# Substitutions in an antibody Fv modelled against a DUF4625 protein

The target was a DUF4625 domain-containing protein from Flavobacteriaceae.

Target sequence: MMIMRKYALIFIFFFSLLTSCSLDDNTNEYDYYLEILPIESVDVPTQFVHGETYEISMTYTKPSPCYQFNDFIYEINGSERTVAIVNTVYYNGESNCIGDEEEITVSFNFSVLGHDTYVFKFFQGEDSQGIDQYYIVEVPVVDE

Starting Fv, numbered sequentially along each chain: VH: QVQLQESGPGLVKPSQTLSLTCSFSGFSISSLLYYYGWIRQPSGKGLEWLAYIFLTRDIQYNPSLKSRLTISKDTSKNQVSLKITSVTAADTAVYFCARWRRRKPSYWGQGTLVTVSS VL: DIQMTQSTSSLSASVGDRVTITCRASQRIDKYVAWYQQKPGKAVKLLIYYASNLQSGVPSRFSGSGSGTDYTLTISSLQQEDFATYFCQQALSQTITFGQGTKLEIK

All structures and outcomes reported here were computed predictions, not experimental measurements.

## Q to R at VL position 94

In the starting design, which served as the initial reference, VL Q94 rested against target Y33. Under its substitution by arginine, predicted affinity moved sharply upward, and the mutant became the reference.

VL R94 lay against both target Y32 and Y33, and hydrogen-bonded to the backbone and side chain of the former. Its flat, donor-rich guanidinium group probably suited these tyrosines. The pose also shifted, bringing VH L32 to target F123 and D132 while breaking salt bridges from VH R103 and K104.

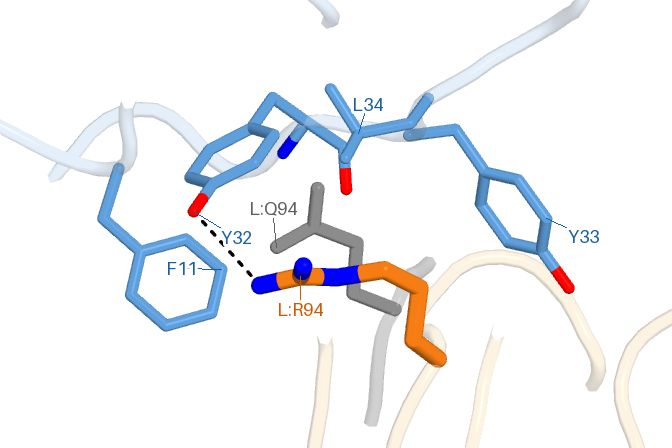
Q to R at VL position 94, with the old side chain in gray, the new in orange, and target F11, Y32, Y33 and L34 in blue. Only one of the repeated predictions is pictured each time, with dashes for its possible hydrogen bonds; some don't hold up in repeat predictions, and the text doesn't count them.

## R to K at VL position 28

VL R28, which contacted target G93, was changed to lysine. Compared with the reference, this produced roughly equivalent predicted binding and was not retained.

In a shifted pose, VL K28 formed a salt bridge with target E94. Charge pairing may have barely repaid the cost of displacing water from both groups.

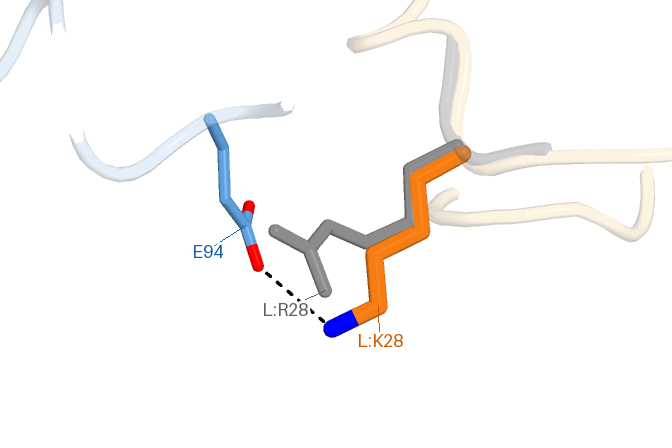
R to K at VL position 28 near target E94, with the old binder overlaid on the new pose.

## T to F at VH position 56

VH T56, which had no persistent contact with the target, was replaced by phenylalanine. Predicted affinity went down, and threonine was kept.

The ring found no stable partner either. The binder shifted, so that VH L55 reached target V86, but VH S31 lost target D132 and VH L32 lost both target F123 and D132. The penalty therefore seemed indirect.

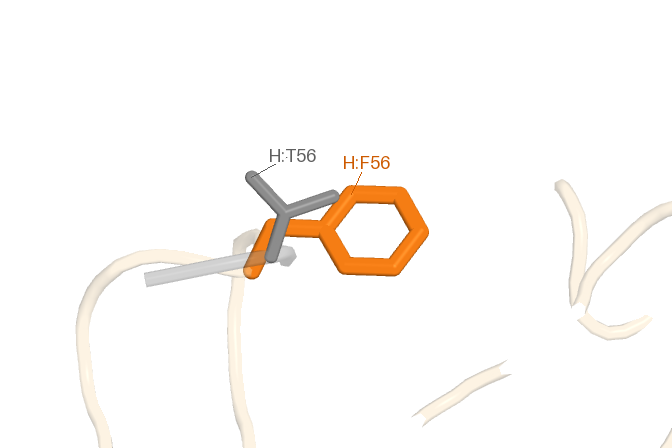
T to F at VH position 56, with the old binder overlaid on the new pose and no target residue near enough to draw.

## A to L at VL position 91

VL A91, in CDR-L3, only grazed target Y33 and was changed to leucine. In the predictions this mutant looked like an improvement, and it became the reference.

VL L91 had no lasting target contact, so its own interactions did not explain the gain. The pose shifted and VH R57 formed a salt bridge with target D71, suggesting that the larger side chain acted through the positioning of the binder.

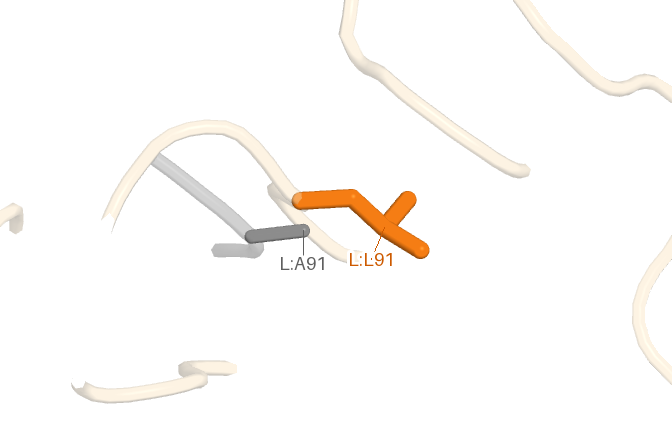
A to L at VL position 91, with no target residue near enough to draw.

## R to W at VL position 94

Tryptophan replaced VL R94, which lay against target Y32 and Y33 and hydrogen-bonded to the backbone of the former. Modelled affinity sank far below that of the reference, and arginine stayed.

The mutant could not be placed reliably on the target, so no contacts could be assigned. A rigid indole presumably could not reproduce the reach and hydrogen bonding of arginine.

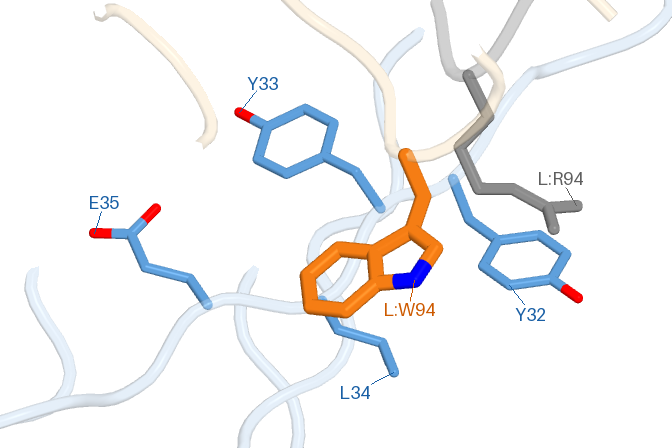
R to W at VL position 94, with target Y32, Y33, L34 and E35.

## R to K at VH position 101

VH R101, in CDR-H3, formed a salt bridge with target E126. With lysine in its place, predicted affinity moved steeply downward, and the substitution was discarded.

VH K101 kept the bridge, although VL R94 lost its hydrogen bond to the backbone of target Y32. The local contacts did not account for so large a drop, but preserving the charge was apparently insufficient.

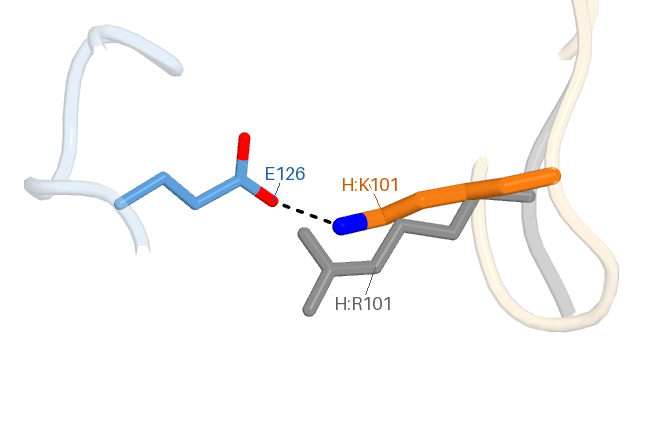
R to K at VH position 101, with target E126.

## R to K at VH position 102

VH R102, which leaned on target Y33, was likewise changed to lysine. This produced much looser predicted binding than the reference, which remained in place.

VH K102 paired with target E35 instead. As the pose shifted, VH L32 left target F123, VH R57 lost target D71, and VL R94 no longer lay against target Y32. Arginine's planar group may have steadied the binder against the tyrosine in a way that an amine could not.

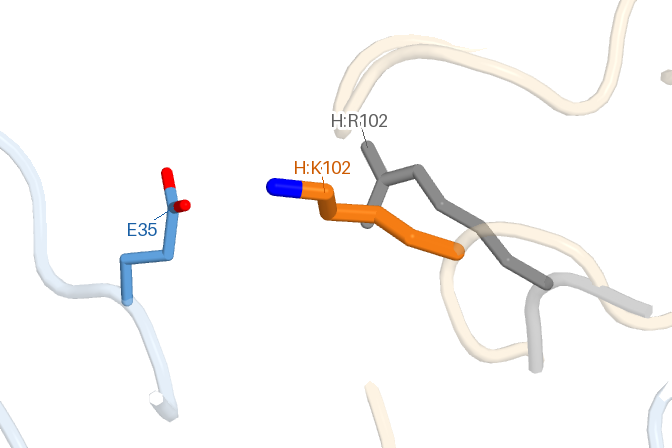
R to K at VH position 102 near target E35, with the old binder overlaid on the new pose.

## R to Q at VH position 102

The same arginine, beside target Y33, was next replaced by glutamine. As modelled, the mutant looked like a step backward and was set aside.

VH Q102 merely brushed target L34, and VH L32 moved from target F123 and D132 to I73 and E75. Since neutral glutamine cost less than lysine, lost charge alone could not explain both results. The missing contact with target Y33 was a plausible shared cause.

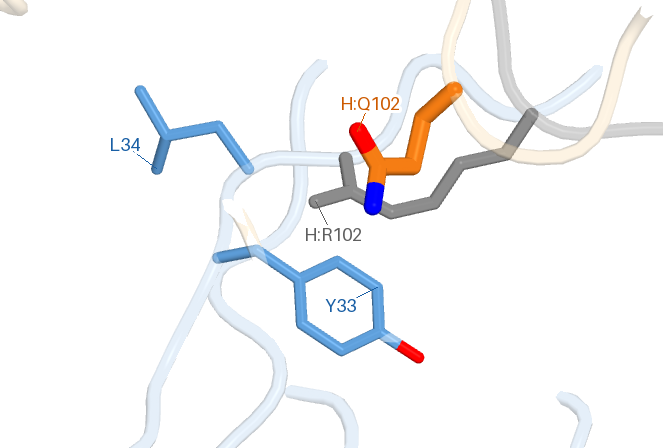
R to Q at VH position 102 near target Y33 and L34, with the old binder overlaid on the new pose.

## L to F at VH position 33

VH L33, in CDR-H1, contacted target F123 and E126 and was changed to phenylalanine. Predicted affinity went up substantially, making this mutant the reference.

In a shifted pose, the ring settled among target I36, I73, E75, T82, A84 and F123, a largely hydrophobic surface formed by strands. VH L32 left target F123 and D132 for I73 and E75, hydrogen-bonding to the latter through its own backbone. Because that move had also accompanied the unfavorable VH Q102, the gain more likely came from the broad ring filling this patch.

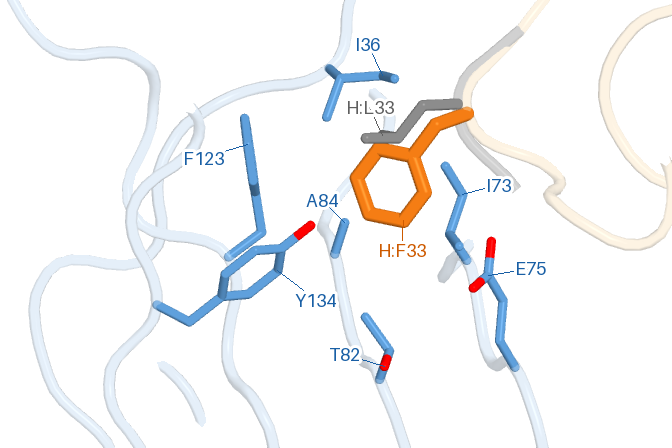
L to F at VH position 33 among target I36, I73, E75, T82, A84, F123 and Y134, with the old binder overlaid on the new pose.

## F to R at VH position 33

VH F33, seated in the patch around target I36, I73 and F123, was replaced by arginine. Expected affinity fell far below that of the reference, so phenylalanine was retained.

The binder adopted a different pose, with VH R33 against target F123 and E126 and hydrogen-bonded to the backbone of target I36. Burying a charge in the ring's former site was probably too costly.

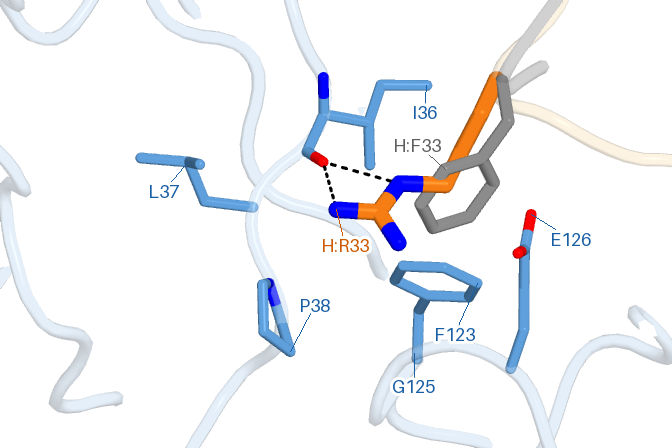
F to R at VH position 33 near target I36, F123 and E126, with the old binder overlaid on the new pose.

## Q to Y at VL position 27

VL Q27 lay against target Y91. Under substitution by tyrosine, computed affinity scarcely moved, and the reference was unchanged.

VL Y27 kept that contact and extended to target N92, while VL R94 lost its hydrogen bond to the side chain of target Y32. These changes may have cancelled, or each may have mattered little.

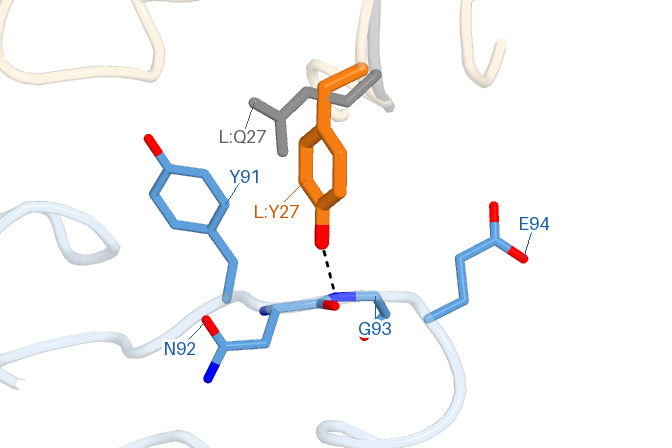
Q to Y at VL position 27, with target Y91, N92, G93 and E94.

## F to E at VH position 33

Glutamate replaced VH F33, which covered target I36, I73, E75, T82, A84 and F123. The substitution produced looser predicted binding than the reference and was dropped.

Of that patch, VH E33 retained only target F123, and it sat close to the acidic target residues E126 and D132. VH L32 slid back to its earlier partners. As with arginine, lost hydrophobic packing was the likely cause, here accompanied by charge repulsion.

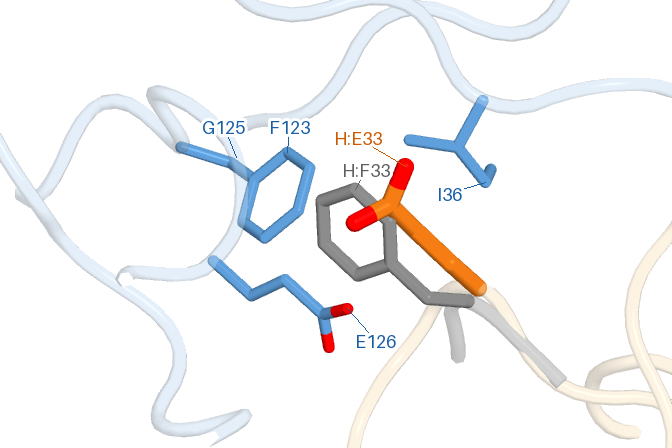
F to E at VH position 33 near target I36, F123, G125 and E126, with the old binder overlaid on the new pose.

## R to K at VH position 103

VH R103, salt-bridged to target E35, was changed to lysine. Predicted affinity stayed about the same, and arginine was kept.

VH K103 made only marginal contact with target E35, and VL R94 lost its bond to the side chain of target Y32. The bridge seemed dispensable, perhaps because VH R102 also engaged that glutamate.

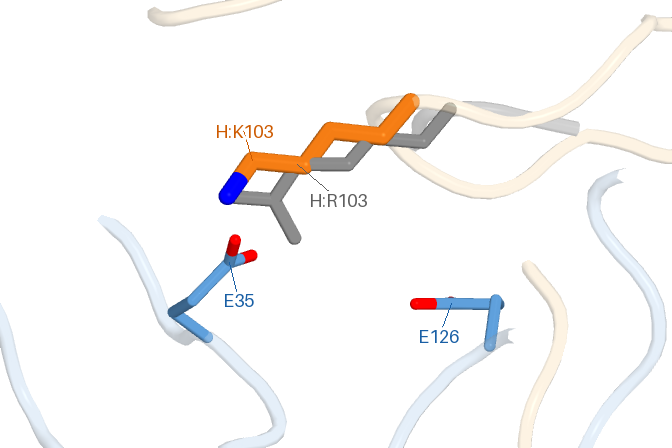
R to K at VH position 103, with target E35 and E126.

## L to E at VH position 55

VH L55, in CDR-H2, nestled against target I73 and V86 and was replaced by glutamate. The modelled mutant looked like a large step backward and was not carried forward.

VH E55 still touched target I73 but lost V86. The pose shifted, and new contacts, including VH F33 with target Y134, came at the expense of contacts with target E75 and the bridge from VH R101 to target D132. A carboxylate probably matched this aliphatic surface poorly.

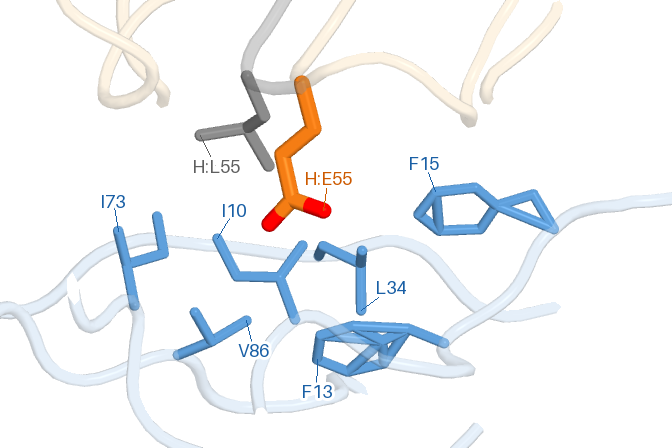
L to E at VH position 55, with target residues including L34, I73 and V86.

## R to G at VH position 102

In the current reference, VH R102 rested on target Y33, hydrogen-bonded to the backbone of target L34 and paired with target E35. With glycine substituted, expected affinity sank below that of the reference, which was retained.

VH G102 only skimmed target E35, and the binder shifted, drawing VH L32 and F33 away from target E75. Like lysine and glutamine, glycine lost the tyrosine contact, supporting a role for arginine's shape. The contacts did not establish why lysine had incurred the larger penalty against the earlier reference.

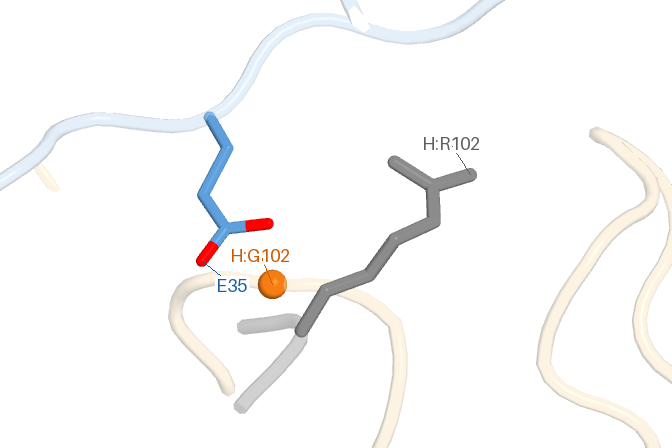
R to G at VH position 102 near target E35, with the old binder overlaid on the new pose.

## The resulting design and the target's preferences

The best design combined Q to R at VL position 94, A to L at VL position 91 and L to F at VH position 33. It was predicted to bind far better than the starting Fv, with a confidently modelled interface.

Final sequence: VH: QVQLQESGPGLVKPSQTLSLTCSFSGFSISSLFYYYGWIRQPSGKGLEWLAYIFLTRDIQYNPSLKSRLTISKDTSKNQVSLKITSVTAADTAVYFCARWRRRKPSYWGQGTLVTVSS VL: DIQMTQSTSSLSASVGDRVTITCRASQRIDKYVAWYQQKPGKAVKLLIYYASNLQSGVPSRFSGSGSGTDYTLTISSLQQEDFATYFCQQLLSRTITFGQGTKLEIK

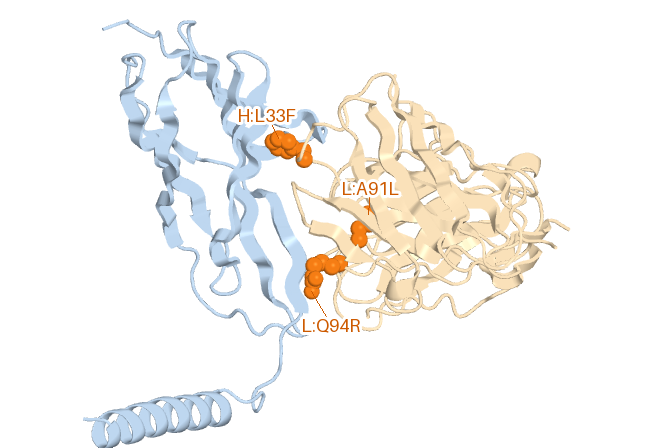
The whole final complex, with the target in pale blue, the binder in pale orange and side chains that differ from the start as orange spheres.

The predictions favored hydrophobic coverage of the target's strands: phenylalanine at VH position 33 for the patch around target I36, I73 and F123, and leucine at VH position 55 for target I73 and V86. VH L32 and F54 extended this surface but were not varied. Arginine was preferred at VL position 94 beside target Y32, at VH position 102 beside target Y33, L34 and E35, and at VH position 101 beside target E126 and D132. Leucine at VL position 91 helped, apparently indirectly.

VL positions 27 and 28 and VH position 103 tolerated the substitutions tried, without benefit. The predictions argued against charged residues on the hydrophobic patch, tryptophan at VL position 94, phenylalanine at VH position 56, and replacement of VH R101 or R102, even by lysine.